A binder for this site on the bacterial DUF2188 domain-containing protein faced a mixed chemical problem. The target's strands presented acidic and basic side chains among tyrosines and aliphatic residues, while an adjoining proline-rich loop offered nonpolar rings and backbone polar groups. An antibody Fv had to accommodate both surfaces at once.

Target sequence: MPYEVYLYSIPKVSDDGKQSIPGPDSKRQEFASVDQARSFVNENKDKYDRIVLMESGGDGQKVVERYVDGNQA

Starting Fv: VH: QVQLQESGPGLVKPSETLSVTCTVSGGSINIGRHQWGWIRQPPGKGLEWIGSILQHLGTYYNPSLKSRVTISVDTSKNQFSLKLSSVTAADTAVYYCARELEEKEGNIIILGGLGFAHWGQGTLVTVSS VL: DIQMTQSPSTLSASVGDSVTITCRASQSIRNYLAWYQQKPGKAPKLLIYKASNLLSGVPSRFSGSGSGTEFTLTISSLQPDDFATYYCQQSYMYPYTFGQGTKLEIK

Predicted complex (target, then binder):
Amino acid sequence: MPYEVYLYSIPKVSDDGKQSIPGPDSKRQEFASVDQARSFVNENKDKYDRIVLMESGGDGQKVVERYVDGNQA
Amino acid sequence: QVQLQESGPGLVKPSETLSVTCTVSGGSINIGRHQWGWIRQPPGKGLEWIGSILQHLGTYYNPSLKSRVTISVDTSKNQFSLKLSSVTAADTAVYYCARELEEKEGNIIILGGLGFAHWGQGTLVTVSS
Amino acid sequence: DIQMTQSPSTLSASVGDSVTITCRASQSIRNYLAWYQQKPGKAPKLLIYKASNLLSGVPSRFSGSGSGTEFTLTISSLQPDDFATYYCQQSYMYPYTFGQGTKLEIK
Repeated sequence: MPYEVYLYSIPKVSDDGKQSIPGPDSKRQEFASVDQARSFVNENKDKYDRIVLMESGGDGQKVVERYVDGNQA
Repeated sequence: QVQLQESGPGLVKPSETLSVTCTVSGGSINIGRHQWGWIRQPPGKGLEWIGSILQHLGTYYNPSLKSRVTISVDTSKNQFSLKLSSVTAADTAVYYCARELEEKEGNIIILGGLGFAHWGQGTLVTVSS
Repeated sequence: DIQMTQSPSTLSASVGDSVTITCRASQSIRNYLAWYQQKPGKAPKLLIYKASNLLSGVPSRFSGSGSGTEFTLTISSLQPDDFATYYCQQSYMYPYTFGQGTKLEIK
């Protein structure tokens, strides 16, 4: 499947709040179409700190969309 | 199966830069699919996480080493590398590259918080005059 | 940083014994705790992830439990192959940190 959505849960450092890392609830899912992938992004963007929609092809991967705290970046 | 192998200089002089390369075989290094890390172990001591390449978010480093460490990727060679600058005897260690475990549940792949399941054999780097 | 403290540092036991190793986190890590086995000259081997899940191929005499700040690794009916150093590691937040290790020695 040529589209992948990466969902990152990033626990925040409590004292300064400035660092995030992929949290343990991070996951990915594959999709046949970009429209299915975008629907999945919309279902999840309020639940995850970072979301990346990727397209995979013969020459590797490219980022289609990024979301930070529910907002497209 | 994926295999990881470190290669390094063996001996580095104080104040110089330590460089170790991890070569991946039996699979492709694809930053977007796996989480890759560096861990070190001084002889007879415990394990210290150095840093990881985090899919699409960049590279993250242990704050204790952040000012001196760089992790980089060469996808054309299927390698990722560690550089540690201004070394002292305290940086003498076995250096391991590793990949985090993935857990598949149906269409979902769990990416983080699962520990490092794939390790290279380690390479000793000694910092000495 | 989340400090991980293992106890005991060294444990002597005989083949056939059951042993328990404890790992304490300085703050809650929920269940994001891994256990590793390491033999001299070898890389660590992941045994347990998310506190209690055994990796495929790990013998069932290994078990993990705990959540929050207190975790245990139990090895029932020790075999000769089990004499090694064991490390816990939190995988909850940056930086990832390891316990100092527990050396399990033959008595």

All structures and effects on binding described here came from computation, not experiment. H: and L: mark the binder's heavy and light chains, each numbered sequentially, and unprefixed residues belong to the target. Each variant was built on and compared with the baseline, the best design up to that point.

At the start, CDR-H3 ran along S26 to Q29, CDR-H2 met Y6, Y8 and M54, and the light chain lay against the proline-rich loop. Salt bridges joined H:R33 to E4, H:E102 to R28 and L:R30 to D25.

## Variant 1

H:N30S + L:Y92F was predicted to be neutral, and the baseline stayed. H:N30 had only grazed Q61, and serine made no lasting contact. L:F92 rested against P24 as tyrosine had, suggesting that the hydroxyl mattered little in this pose.

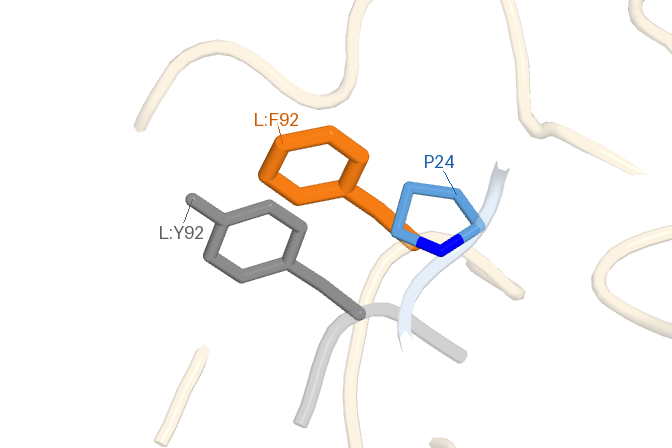
L:Y92F beside P24, with the old side chain gray, the new one orange and the target blue. Only one of the repeated predictions is pictured each time, with dashes for its possible hydrogen bonds; a bond that most other predictions lack is treated as absent in the text.

## Variant 2

With H:I110F + L:R30Y + L:Y92V, the modelled interface improved, and all three were carried forward. H:F110 lay against K27, which isoleucine had only brushed; an aromatic ring can suit lysine's long aliphatic stem. However, L:Y30 gave up the D25 salt bridge, L:V92 left P24, and L:Y32 lost its hydrogen bond to D25. These losses made the gain hard to explain from contacts.

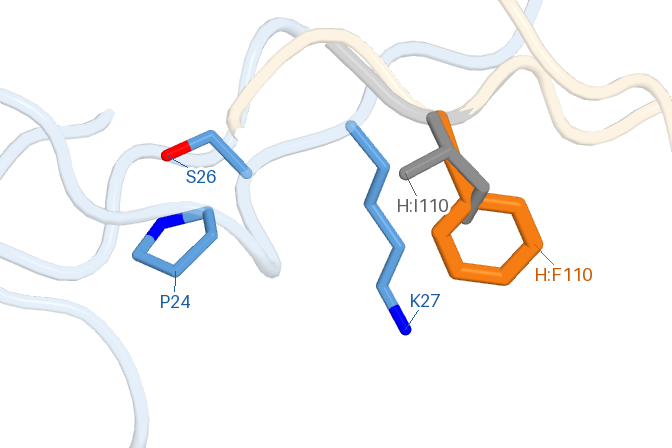
H:I110F with target P24, S26 and K27.

## Variant 3

H:Q35Y + H:F110I ranked lower and was dropped. Where glutamine had skimmed P22, H:Y35 reached Y8 and hydrogen-bonded to S26, while H:I110 contacted D25 as well as K27. The binder also moved, separating H:L54 and H:L57 from P22 and H:H56 from Y6. The lost nonpolar contacts may have outweighed the additions.

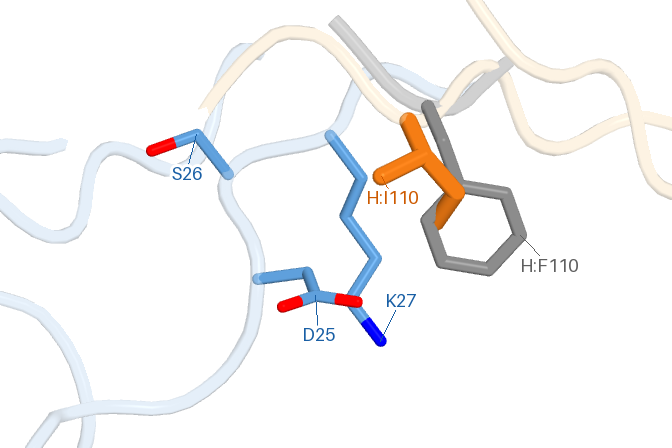
H:F110I with target D25, S26 and K27.

## Variant 4

H:H56F + H:N107G + H:F110I was less likely to bind, by the model. H:F56 preserved histidine's contacts with Y6, V52, M54 and R66, and H:I110 stayed against K27. The clearest change was at H:107, where glycine lost the packing against Q29 and may have loosened the loop.

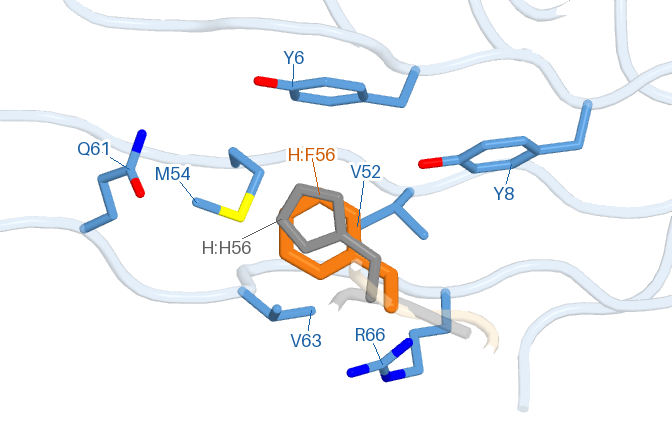
H:H56F among target Y6, V52, M54, V63 and R66.

## Variant 5

H:E102G + H:L111V + H:G112N ranked far lower, and the complex could not be modelled reliably. In the baseline, H:E102 paired with R28, while H:L111 nestled among Y6, S26, K27 and R28 and shared a backbone hydrogen bond with S26. Removing the charge, shortening the leucine or enlarging the neighboring glycine could each have disrupted CDR-H3.

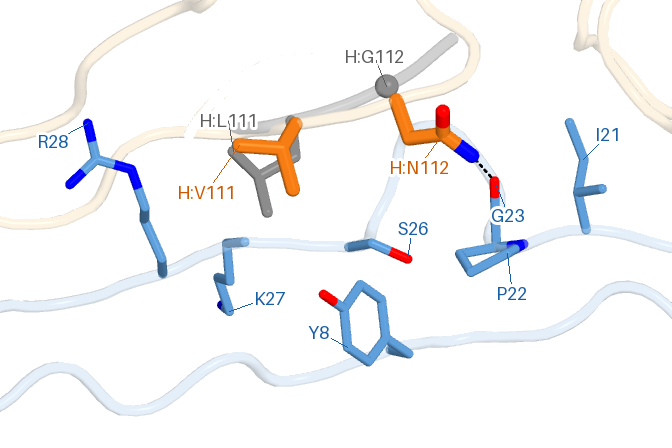
H:L111V + H:G112N with target residues including S26, K27 and R28.

## Variant 6

H:Q35Y + H:G112S + L:V92F improved the modelled interface greatly and became the baseline. H:Y35 lay against S26 and hydrogen-bonded to it, and H:S112 bonded to the P24 backbone, which glycine had merely grazed. Valine at L:92 had scarcely reached P11, whereas phenylalanine met both P11 and P22, and its backbone bonded to G23. Aromatic faces pair well with proline rings.

The binder settled differently, with H:L54 and H:L57 moving from P22 to Y6, and H:H56 from Y6 to V63. Since H:Y35 and L:F92 had each appeared earlier without a gain, the benefit probably depended on the combination.

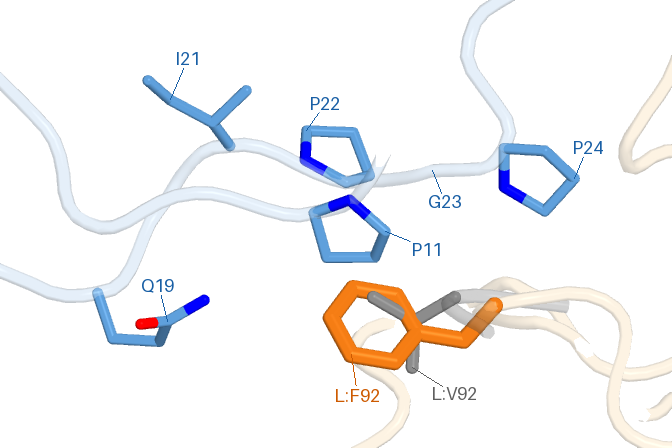
L:V92F with target P11, P22, G23 and P24.

## Variant 7

H:N30S + H:G58N + H:I108V was predicted to be strongly deleterious. H:N58 gained a hydrogen bond to R50 and H:V108 still met K27, but H:S30 loosened the contact with Q61. Elsewhere, H:R33 lost the baseline's salt bridge to E30 and backbone bond to R28, and H:L54 slid from Y6 to Y8. The added bond apparently did not offset this rearrangement.

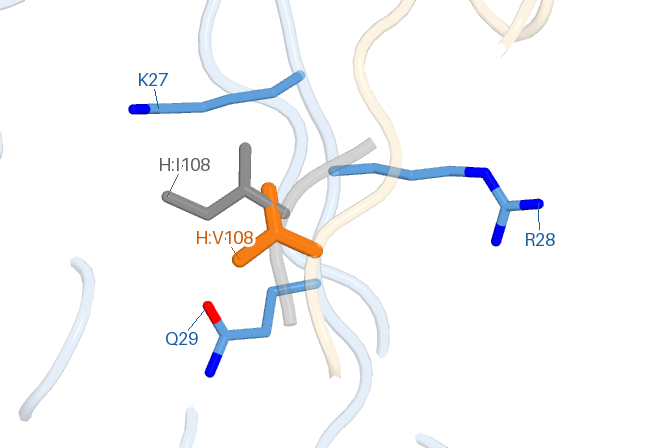
H:I108V with target K27, R28 and Q29.

## Variant 8

The modelled interface deteriorated sharply with H:Y35L + H:H56F + L:F92Y. Leucine could not supply tyrosine's hydrogen bond to S26. H:F56 kept M54 and V63 but lost the backbone bond to R66, and L:Y92 surrendered P11, P22 and G23. The binder shifted, and both CDR-H2 leucines left Y6, undoing much of the arrangement from variant 6.

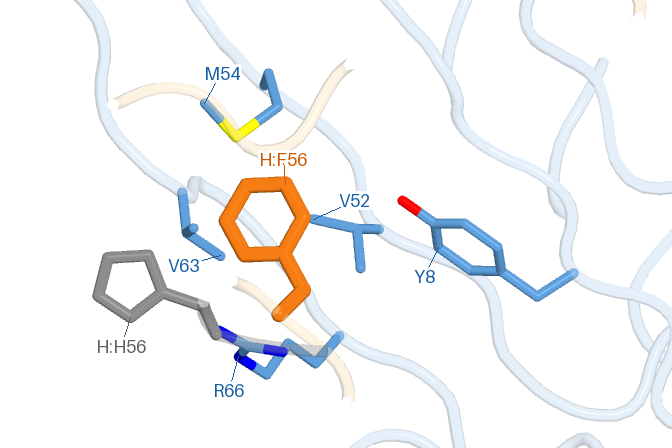
H:H56F near target V52, M54, V63 and R66, with the old binder superimposed on the new pose.

## Variant 9

H:N30Q + H:R33Y + H:F110V was much less likely to bind, by the model. H:Y33 rested against Y6 but could not replace arginine's salt bridges to E4 and E30. H:Q30 lost Q61, the smaller H:V110 lost K27, and H:H56 came away from M54 and V63. Removing a cation from beside two glutamates was a plausible cause, though it was not isolated.

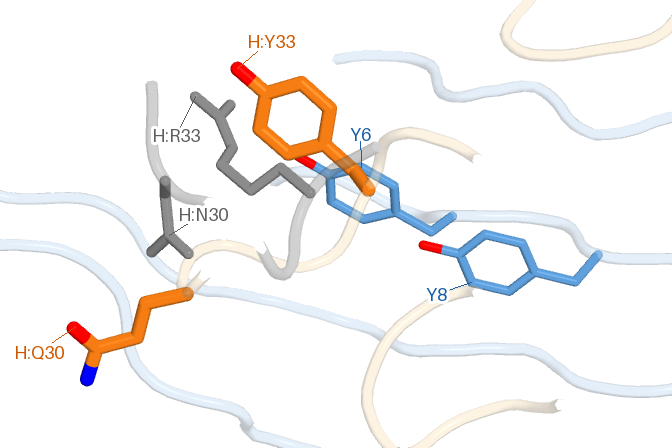
H:R33Y + H:N30Q near target Y6 and Y8, with the old binder superimposed on the new pose.

## Variant 10

H:N30A + H:Y35T ranked far below the baseline. Alanine retained only a faint contact with Q61. Threonine had a hydroxyl but presumably lacked tyrosine's reach, and it left S26. Although H:S112 picked up a bond to S26, H:R33 lost its links to R28 and E30, and H:L54 left Y6.

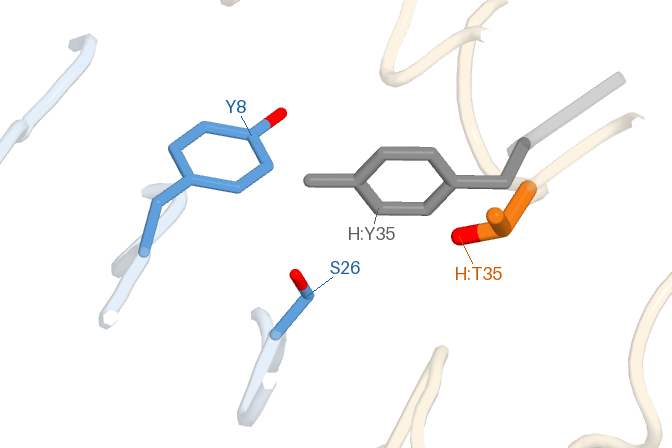
H:Y35T with target Y8 and S26.

## Variant 11

H:N30S + H:F110I was predicted to be beneficial, giving a new baseline. H:S30 released Q61, H:I110 met K27 as phenylalanine had, and H:R33 exchanged its E30 salt bridge for a hydrogen bond to S56. These changes did not clearly explain the gain. Both substitutions had appeared in lower-ranked variants, so their effects seemed to depend on context.

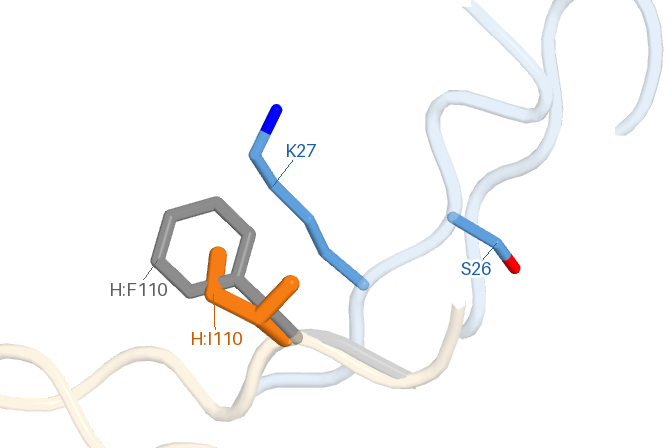
H:F110I with target S26 and K27.

## Variant 12

H:Y35F + L:F92Y + L:Y96I caused a large deterioration of the modelled interface. Without a hydroxyl, H:F35 lost the S26 bond and lay against P22 instead. L:Y92 lost P11, P22 and G23, and L:I96 lacked the ring that had covered P24. The binder moved, pulling H:L57 off Y6, I51 and V52, so the damage appeared to span both chains.

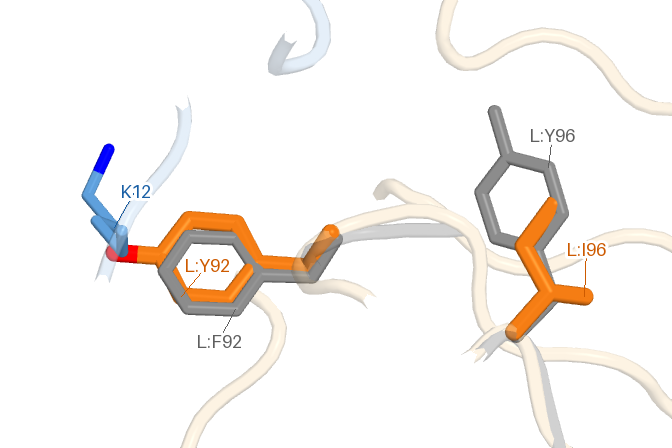
L:F92Y + L:Y96I with target K12, the old binder superimposed on the new pose.

## Variant 13

H:N107H + H:L111E was predicted to be highly deleterious, and no dependable placement of the binder emerged. H:N107 had lain against Q29. H:L111 had sat between Y6 and the S26 to R28 stretch, where burying a carboxylate would probably be costly despite the basic neighbors. Variant 5 had also altered this leucine with a similar result, but neither changed it alone.

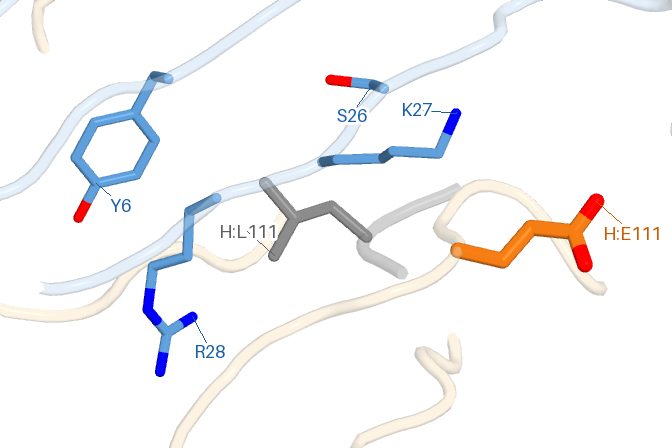
H:L111E with target Y6, S26, K27 and R28, the variant superimposed on the earlier pose.

## Variant 14

By the model, H:L57F + H:T59R + L:F92H was far less likely to bind. H:F57 kept Y6, Y8 and V52 but lost I51 and R50, including the backbone bond, perhaps because a flat ring fitted less well than leucine. H:R59 found no partner where threonine had skirted R50, itself a cation. The more polar L:H92 gave up P11, P22 and G23.

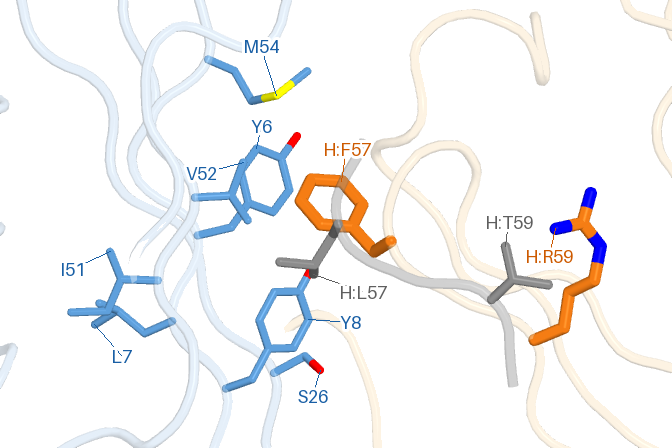
H:L57F + H:T59R with target Y6, Y8, I51 and V52.

## Variant 15

H:Y60N + L:Y30S + L:F92Y ranked much lower. H:N60 lost the contact with Y8, and L:S30 lost the packing and hydrogen bond that tyrosine had formed with S20. Both replacements were probably too short. L:Y92 again left P11, P22 and G23, while CDR-H2 lost contact with R50, I51 and V63.

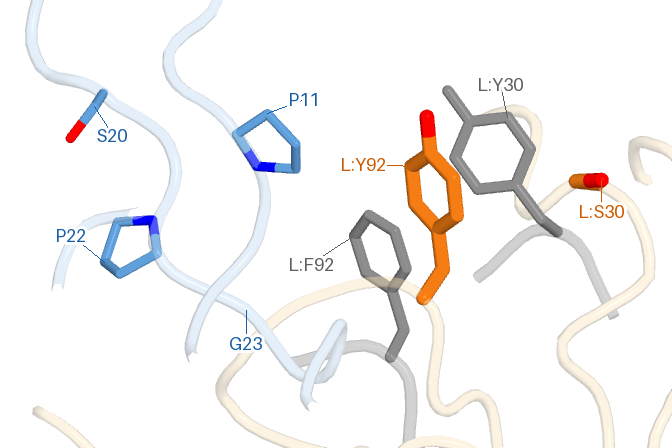
L:F92Y + L:Y30S with target P11, S20, P22 and G23.

## Variant 16

With H:S112G + L:F92Y, the modelled interface deteriorated markedly. Glycine lost serine's hydrogen bonds to the backbones of P24 and S26, L:Y92 held no stable contact, and the binder shifted. Every F92Y variant had lost the P11 and P22 contacts, suggesting that this pose, unlike the starting one, accommodated the extra hydroxyl poorly.

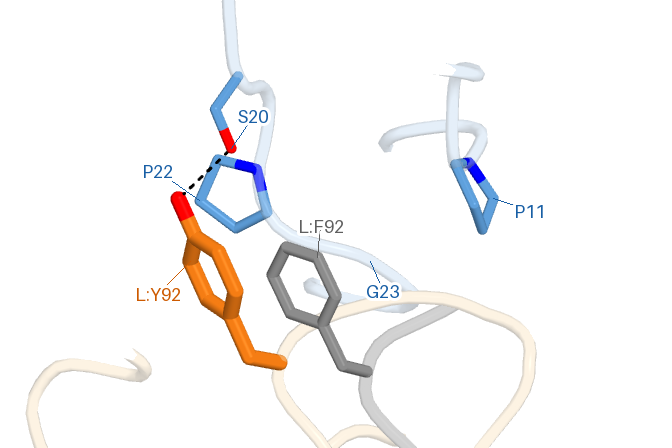
L:F92Y with target P11, S20, P22 and G23.

## What the predictions favored

Variant 11 was the best design overall and ranked far above the start, with a confidently predicted interface. Its net substitutions were H:N30S + H:Q35Y + H:G112S + L:R30Y + L:Y92F, since H:110 had returned to isoleucine.

Final Fv: VH: QVQLQESGPGLVKPSETLSVTCTVSGGSISIGRHYWGWIRQPPGKGLEWIGSILQHLGTYYNPSLKSRVTISVDTSKNQFSLKLSSVTAADTAVYYCARELEEKEGNIIILSGLGFAHWGQGTLVTVSS VL: DIQMTQSPSTLSASVGDSVTITCRASQSIYNYLAWYQQKPGKAPKLLIYKASNLLSGVPSRFSGSGSGTEFTLTISSLQPDDFATYYCQQSFMYPYTFGQGTKLEIK

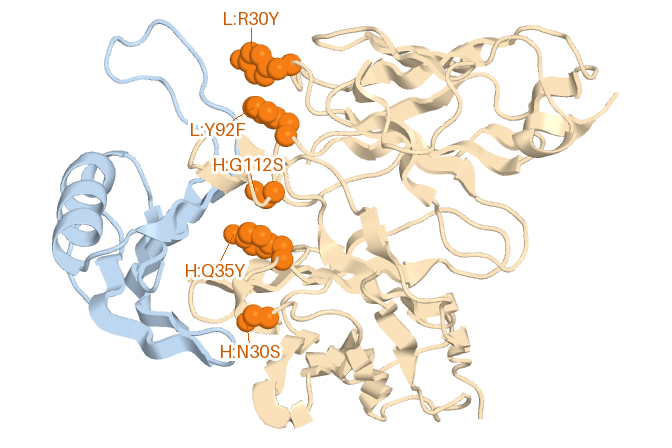
The final complex, with the target pale blue, the binder pale orange and side chains that differ from the start as orange spheres.

Because substitutions always came in groups, preferences at single positions remained inferences. Along S26 to R28, the predictions favored backbone hydrogen bonds from H:I109 and H:L111, with leucine's side chain against Y6 and bulky nonpolar residues at H:108 and H:110 covering K27. They favored a long, hydroxyl-bearing tyrosine at H:35 for S26 and a small donor, serine, at H:112 for the nearby backbone. Complementary charges paired H:R33 with E4 and H:E102 with R28, whereas the salt bridges to D25 and E30 were dispensable.

The nonpolar strand surface was best matched by leucines at H:54 and H:57, histidine at H:56 and tyrosine at H:60. The proline-rich loop favored aromatic rings, with phenylalanine at L:92 and tyrosines at L:30 and L:96. In this pose, the predictions argued against polar rings at L:92, shortening or charging H:111, removing the H:35 or H:112 hydroxyl, and trading the contacting tyrosines for small side chains.